# Design review: a helical minibinder against a bacterial nuclease

The starting design is a 72-residue minibinder that lays three helices against a bacterial nuclease. All structures and binding outcomes here come from computation, not measurement.

Target sequence: MAMTPEGKVKKKIVEQLKALGCYYFFPATGGYGKSGVPDIVGCYNGKFFGIECKAGKNTPTALQEKNLREISEAYGIACVVNEDNMNDIKQILGG

Starting design: SREDRFLALIARQVVDSLTASGYSFAEARRLFREQARENLREQRGNPRAERAIRRILELELEFADEEEAAAQ

This is the structural model for those sequences.
Amino acid sequence: MAMTPEGKVKKKIVEQLKALGCYYFFPATGGYGKSGVPDIVGCYNGKFFGIECKAGKNTPTALQEKNLREISEAYGIACVVNEDNMNDIKQILGG
Amino acid sequence: SREDRFLALIARQVVDSLTASGYSFAEARRLFREQARENLREQRGNPRAERAIRRILELELEFADEEEAAAQ
Repeated sequence: MAMTPEGKVKKKIVEQLKALGCYYFFPATGGYGKSGVPDIVGCYNGKFFGIECKAGKNTPTALQEKNLREISEAYGIACVVNEDNMNDIKQILGG
Repeated sequence: SREDRFLALIARQVVDSLTASGYSFAEARRLFREQARENLREQRGNPRAERAIRRILELELEFADEEEAAAQ
């Protein structure tokens, strides 16, 4: 079965997270939740992060934006990643 | 700690997403724990990640107990 465009973005992110050796996990529950939760959360170099994966011109929903803002307000890194920046994870997380 | 606050925030966001989707609190906790077990498998051999995942499960349990107590 073909991977979705957002799934391809997520896979590219995970490859980079593995190479960085940071911890990360997927808080969303296997497609059951009506998601506003970031697709990937973790910690790199003492900075916590939440990443929302998007494809094409898709943008975060209001709930996704609220959840990303809460992470930023807790001094974490909150970001939206798509095909335009999916190869720049180290830079995004504090490089 | 900052880590505890971050992990508690994530747990709250997950549970809120599930209950907003119509799951009961008990079912939301079960689904969250199932996802945590999958994440532990993905992070095999990374003790920092394993510790963080186990910690978020502990914080979710404490959060649930506080919600039940507040409802009394």

The binder's first helix sets Phe6, Leu9 and Ile10 against a largely nonpolar target surface that includes Pro27, Val41, Phe48 and Ile71. Its second helix hydrogen-bonds to the target's backbone at Tyr24 and Phe26, and its third rests on the target's Tyr23 and Phe25. Each step edits the incumbent, the best design so far.

## 1. Q13R

The binder's Gln13 lies against the target's Asn67, hydrogen-bonding to that residue's backbone and to Glu70. With arginine here, the design is predicted to bind worse, and its placement is uncertain. Arginine could pair with Glu70, but may be too long to preserve the backbone bond.

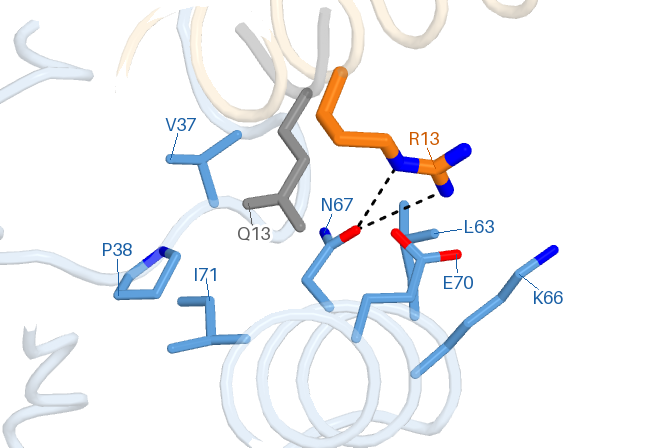
Q13R near the target's Asn67 and Glu70, with the old side chain gray, the new one orange and target residues blue. The close-ups each come from a single predicted structure, whose polar contacts are dashed; the discussion ignores those that don't recur across predictions.

## 2. L7E

Leu7, on the binder's first helix, packs against the target's Phe25. Glutamate is predicted to impair binding severely, and no reliable pose emerges. A charged group probably pays heavily for shedding water beside an aromatic ring.

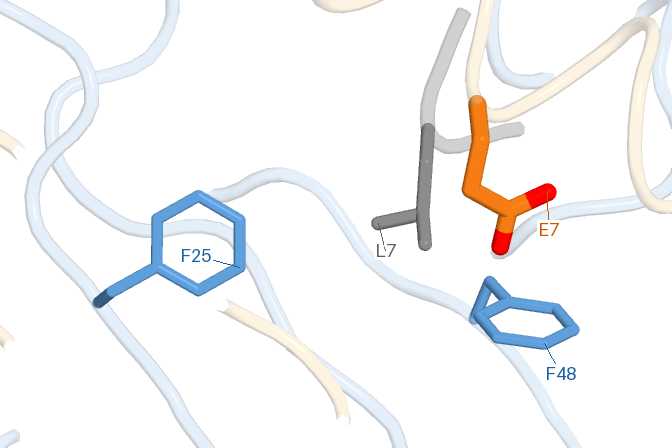
L7E overlaid on the incumbent's pose, with the target's Phe25 and Phe48.

## 3. L7F

The same leucine facing the target's Phe25 now becomes phenylalanine. The variant comes out behind in the prediction, with its contacts unresolved. Staying nonpolar is apparently not enough, and a rigid ring may fit poorly in the space leucine fills.

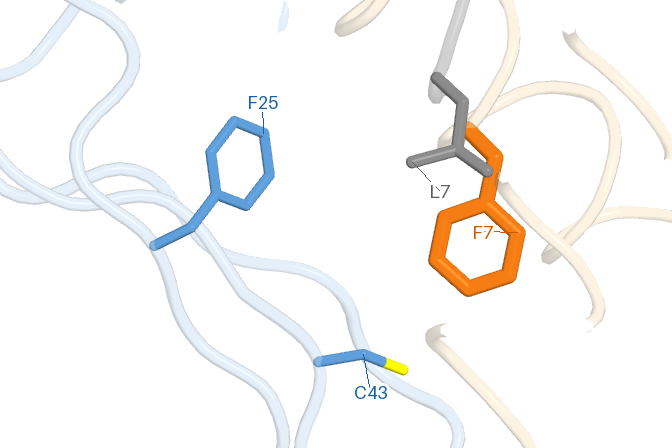
L7F with the target's Phe25 and Cys43.

## 4. L9K and I10V

In the first helix, Leu9 touches the target's Glu70 and Ile71, while Ile10 meets its Pro27, Val41 and Ile71. Together the edits are predicted to bind far worse, without a dependable pose. Lysine brings charge and valine removes a carbon, so either could weaken the packing around the target's Ile71.

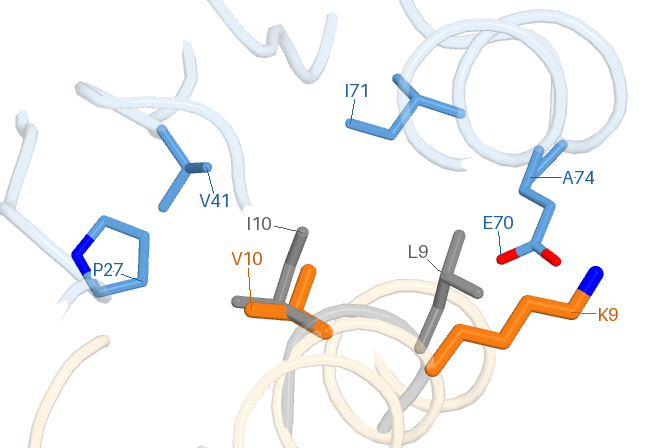
L9K and I10V overlaid on the incumbent's pose, near the target's Pro27, Val41, Glu70 and Ile71.

## 5. I10H

This step changes only Ile10, which nestles among the target's Pro27, Val41 and Ile71. Histidine falls far behind in the prediction, and the complex is poorly defined. Its polar ring likely finds no hydrogen-bond partner among these hydrocarbon side chains.

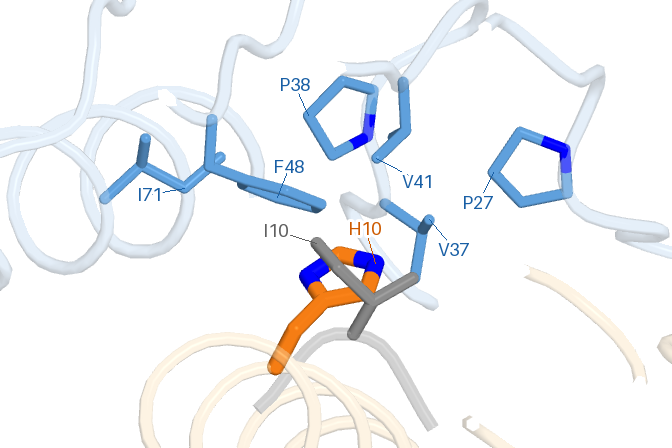
I10H among the target's Pro27, Val41 and Ile71.

## 6. F6H and I10E

The binder's Phe6 covers the target's Val41, Phe48 and Ile71, sharing the first and last with Ile10 one turn away. The predicted binding is much worse, and the binder cannot be placed reliably. Two polar groups probably suit this greasy patch badly, though their effects cannot be separated.

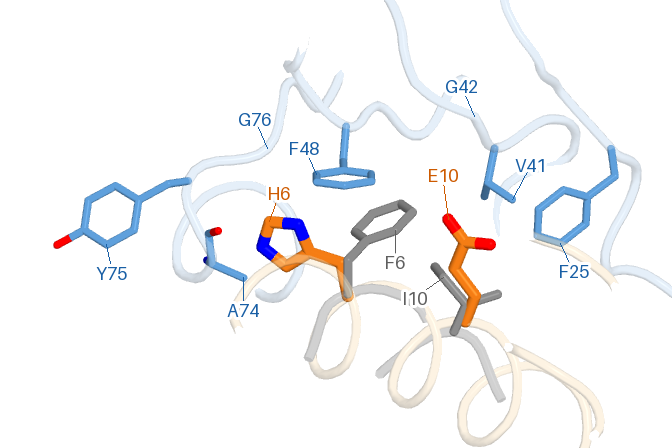
F6H and I10E overlaid on the incumbent's pose, with the target's Phe25, Val41 and Phe48.

## 7. A49P

Ala49, early in the binder's third helix, sits against the target's Tyr23. Proline is predicted to impair binding greatly, leaving the pose in doubt. It lacks a backbone NH and restricts the chain, so it may distort the helix or crowd the tyrosine.

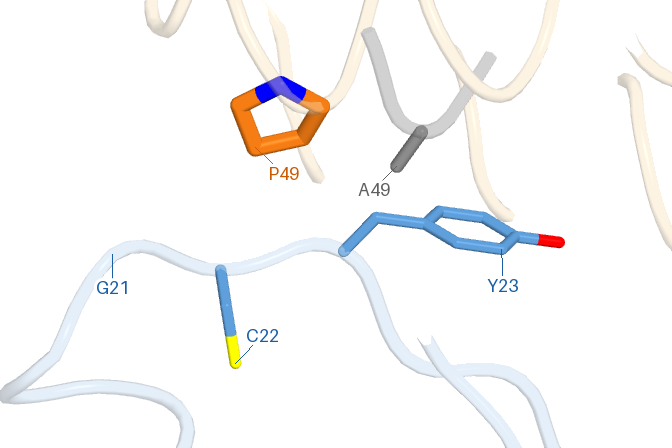
A49P beside the target's Gly21, Cys22 and Tyr23.

## 8. R2H and N39L

The binder's Arg2 only grazes the target's Phe48. Asn39, on the second helix, contacts the target's Phe25 and Phe26 and hydrogen-bonds to the latter's backbone. The pair is predicted to bind worse and yields no trustworthy pose. Leucine cannot make that bond, a plausible cause, although R2H may contribute.

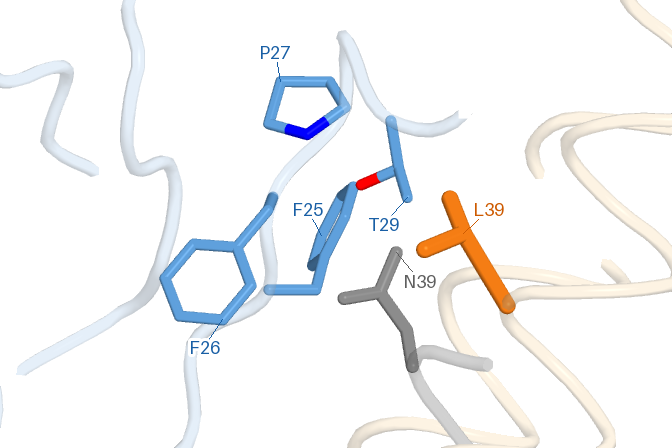
N39L near the target's Phe25, Phe26 and Pro27.

## 9. I10L

Ile10, in contact with the target's Pro27, Val41 and Ile71, is exchanged for its isomer. Leucine comes out behind in the prediction, with no clear placement. Size and hydrophobicity barely change, which suggests that the site also cares where the side chain branches.

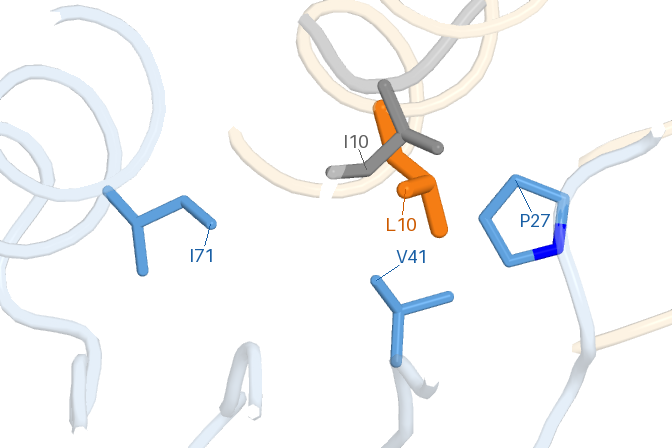
I10L with the target's Pro27, Val41 and Ile71.

## 10. L7H and S21Q

The binder's Leu7 rests on the target's Phe25, and Ser21, at the far end of the same helix, hydrogen-bonds to the backbone of the target's Lys34. These edits are predicted to impair binding, and the new contacts are uncertain. Histidine may match Phe25 poorly, as the other replacements seem to, or glutamine may overshoot the backbone.

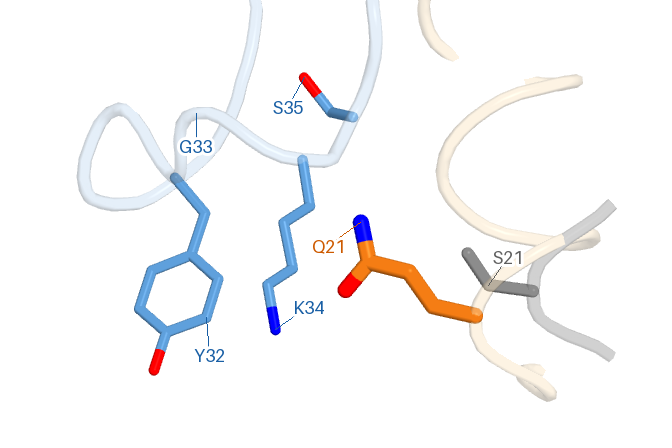
S21Q beside the target's Tyr32, Gly33, Lys34 and Ser35.

## 11. S17D and Q43M

Ser17, on the first helix, hydrogen-bonds to the backbone of the target's Lys34. Gln43, on the second, lies on the target's Tyr24 and bonds to its backbone. The variant is predicted to bind better and becomes the incumbent, carrying both edits forward.

Asp17 now hydrogen-bonds to the target's Asn67 and to the backbone of Gly36 and Val37, and touches Val37 and Leu63. Met43 gives up the backbone bond but spans the target's Tyr24 and Phe26. A carboxylate suits a loop's exposed NH groups, and flexible methionine suits aromatic rings, so either edit could account for the gain.

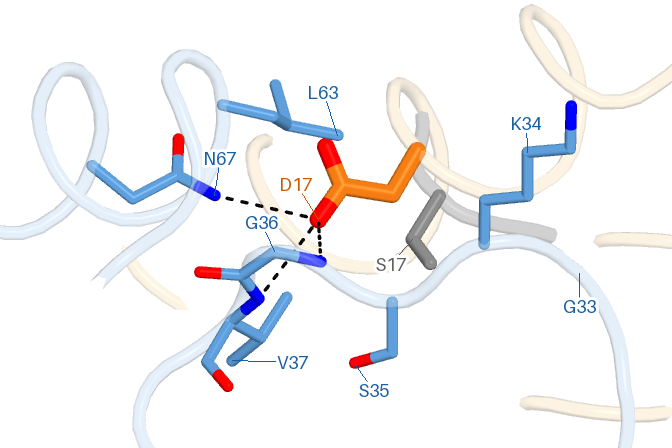
S17D with the target's Gly36, Val37, Leu63 and Asn67.

## 12. D4E

Asp4, near the start of the binder's first helix, has no lasting contact with the target. Glutamate is predicted to improve binding greatly, and this design takes over as the incumbent.

Glu4 makes no stable contact either, but the interface shifts elsewhere. The binder's Glu42 gains packing and a hydrogen bond with the target's Tyr24, and Leu31 reaches the target's Thr29. Meanwhile Leu18 leaves the target's Tyr32, and Ser21 loses the target's Gly33 and Lys34. Glutamate favors helices more than aspartate does and may steady this one, but the contacts do not readily explain so large a gain.

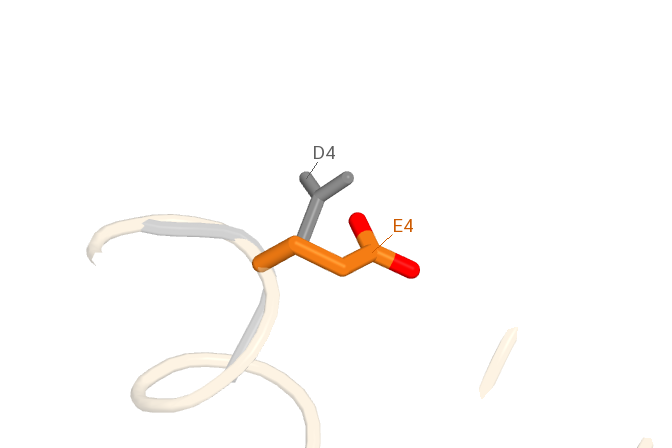
D4E, with no target residue close enough to be drawn.

## 13. F6H and M43L

In the incumbent, Phe6 touches the target's Val41, Phe48, Phe49 and Ile71, and Met43 lies on the target's Tyr23 and Tyr24. The double edit is predicted to bind far worse, with no settled pose. Histidine again puts polarity into the nonpolar patch, though branched leucine may also fit the tyrosines less well.

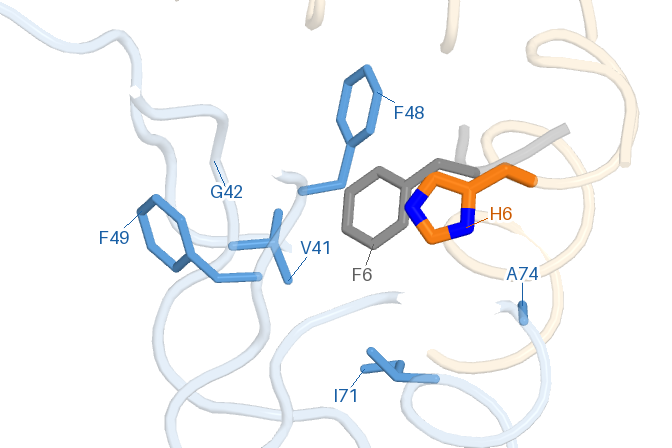
F6H overlaid on the incumbent's pose, among the target's Val41, Phe48, Phe49 and Ile71.

## 14. I56A

Ile56, on the binder's third helix, leans on the target's Phe25. Trimming it to alanine puts the design far behind in the prediction and makes its placement unreliable. The missing carbons probably leave a gap beside the ring, and may loosen the binder's own helix packing.

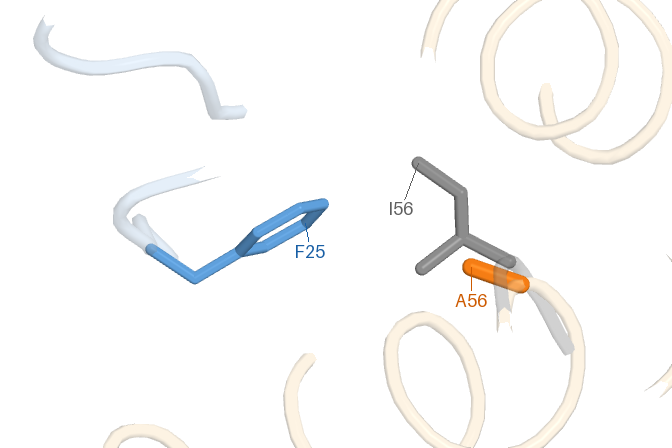
I56A overlaid on the incumbent's pose, next to the target's Phe25.

## 15. E38Y

Glu38, on the second helix, just brushes the target's Phe26. With tyrosine, predicted binding is essentially unchanged, so the incumbent stays. Tyr38 does settle against Phe26, but a contact at the rim of the interface may add too little to matter.

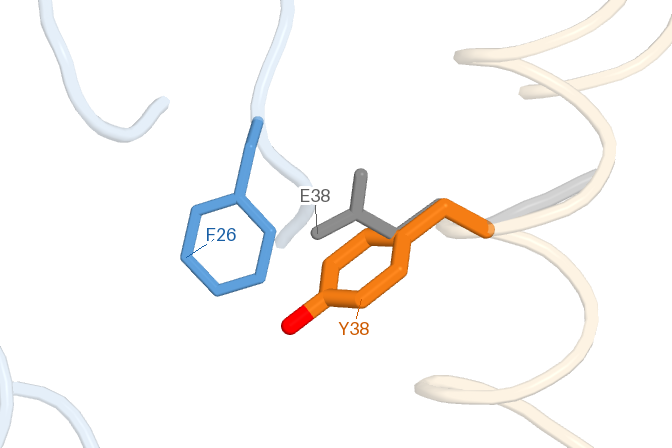
E38Y beside the target's Phe26.

## 16. F6Y and R48Q

The binder's Phe6 sits among the target's Val41, Phe48, Phe49 and Ile71, while Arg48, on the third helix, lies along the target's Tyr23. The combination is predicted to impair binding sharply.

Tyr6 keeps the target's Phe48 and Ile71 and reaches Tyr75, but loses Val41 and Phe49. Gln48 holds no regular contact, and the binder's Leu7 comes off the target's Phe25. The added hydroxyl may push the ring out of its seat, although the loss at position 48 could also count.

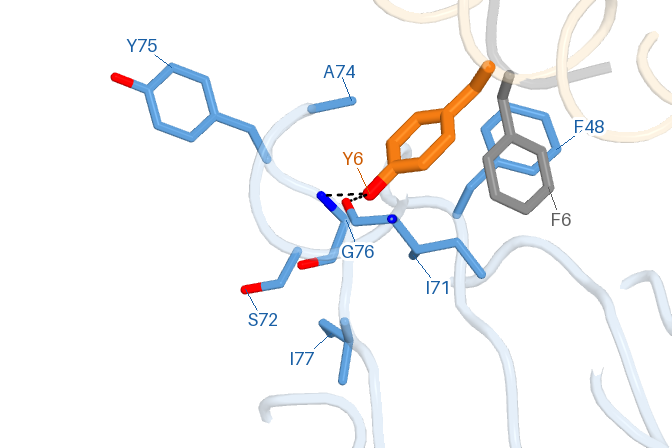
F6Y with the target's Phe48, Ile71 and Tyr75.

## 17. Q13S and D17L

The binder's Gln13 hydrogen-bonds to the target's Glu70 and Asn67 backbone. Asp17, in the current pose, bonds to the target's Ser35 and touches Val37. This variant is predicted to bind much worse, and its contacts cannot be assigned. Serine is probably too short for glutamine's bonds, and leucine cannot replace aspartate's.

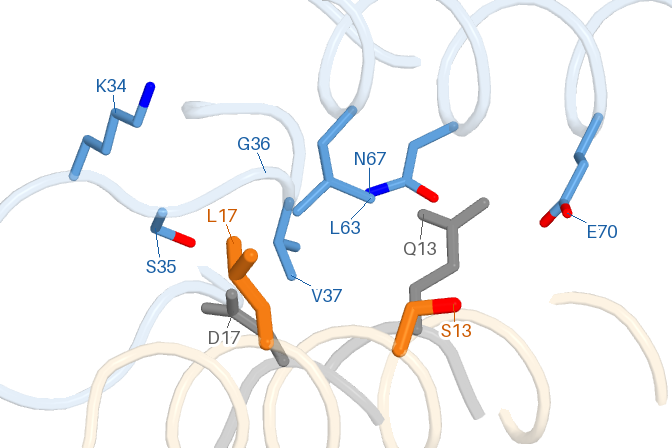
Q13S and D17L overlaid on the incumbent's pose, near the target's Ser35, Val37, Asn67 and Glu70.

## 18. F6Y and I56V

These edits alter Phe6, in the target's patch around Val41 and Phe48, and Ile56, against the target's Phe25. The design comes out far behind in the prediction, lacking a credible pose. The hydroxyl is again a suspect, but valine also shrinks a position where alanine fares badly.

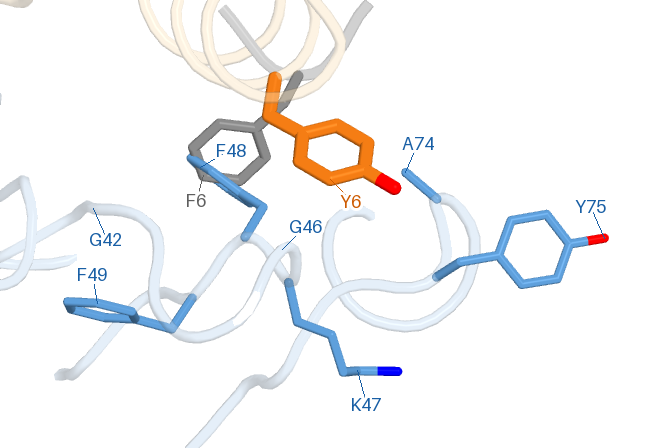
F6Y near the target's Phe48, Phe49 and Tyr75.

## 19. L31N and R48I

Leu31, on the second helix, contacts the target's Thr29, and Arg48 rests on the target's Tyr23. The variant is predicted to bind about as well as the incumbent, and neither edit is kept.

Asn31 only skims the target's Ala28, Thr29 and Gly30, while Ile48 retains the tyrosine contact. The binder's Val14 shifts from the target's Pro27 to Ala28, its Tyr23 gains the target's Gly30, and its Gln35 loses the target's Thr29. Both edited positions seem tolerant, unless opposing effects cancel.

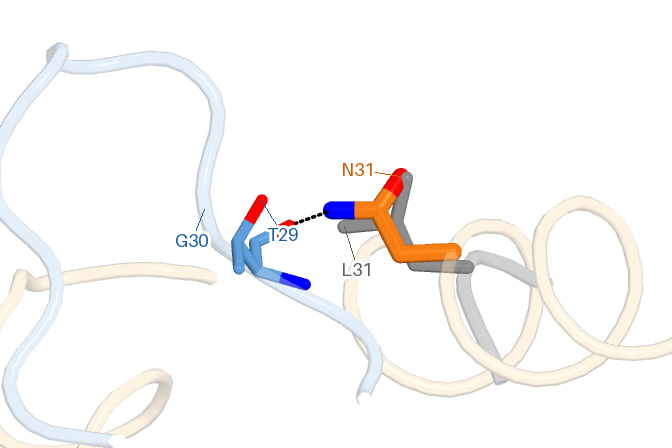
L31N beside the target's Thr29 and Gly30.

## The resulting design

The best design carries D4E, S17D and Q43M. It is predicted to bind far better than the start, with a confidently modelled interface that includes a salt bridge from the binder's Glu42 to the target's Lys18.

Final sequence: SREERFLALIARQVVDDLTASGYSFAEARRLFREQARENLREMRGNPRAERAIRRILELELEFADEEEAAAQ

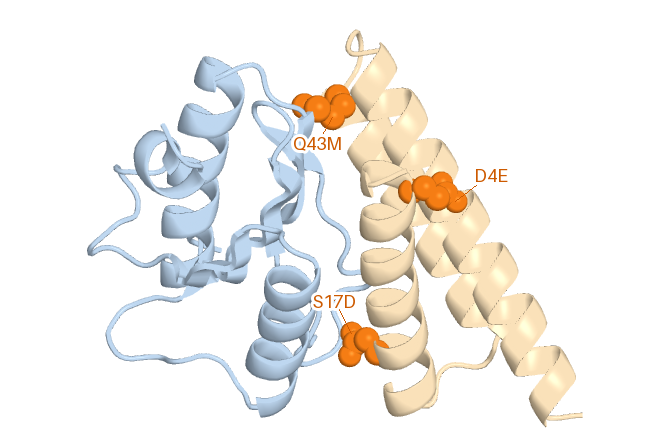
The final complex, with the target pale blue, the binder pale orange and side chains that differ from the start as orange spheres.

## What this target wants from a binder

The predictions favor closely fitted nonpolar side chains on two target patches. The one formed by Pro27, Val41, Phe48 and Ile71 takes the binder's Phe6 and Ile10, with Leu9 alongside. The other, the target's Phe25, takes Leu7 and Ile56. Avoid polarity or altered shape at binder positions 7 and 10, and shrinkage at 56. Keeping Phe6 also looks wise, though it is only ever changed alongside another edit.

Around these patches, the predictions favor polar groups that reach the target's backbone and loops: the binder's Gln13 and, on evidence from paired edits, Asp17 and Asn39. Against the target's Tyr23 and Tyr24, the favored design uses methionine at binder position 43 and alanine at 49, where proline should be avoided. Binder positions 31, 38 and 48 appear more forgiving. Finally, glutamate is strongly favored over aspartate at position 4, so residues outside the interface deserve attention too.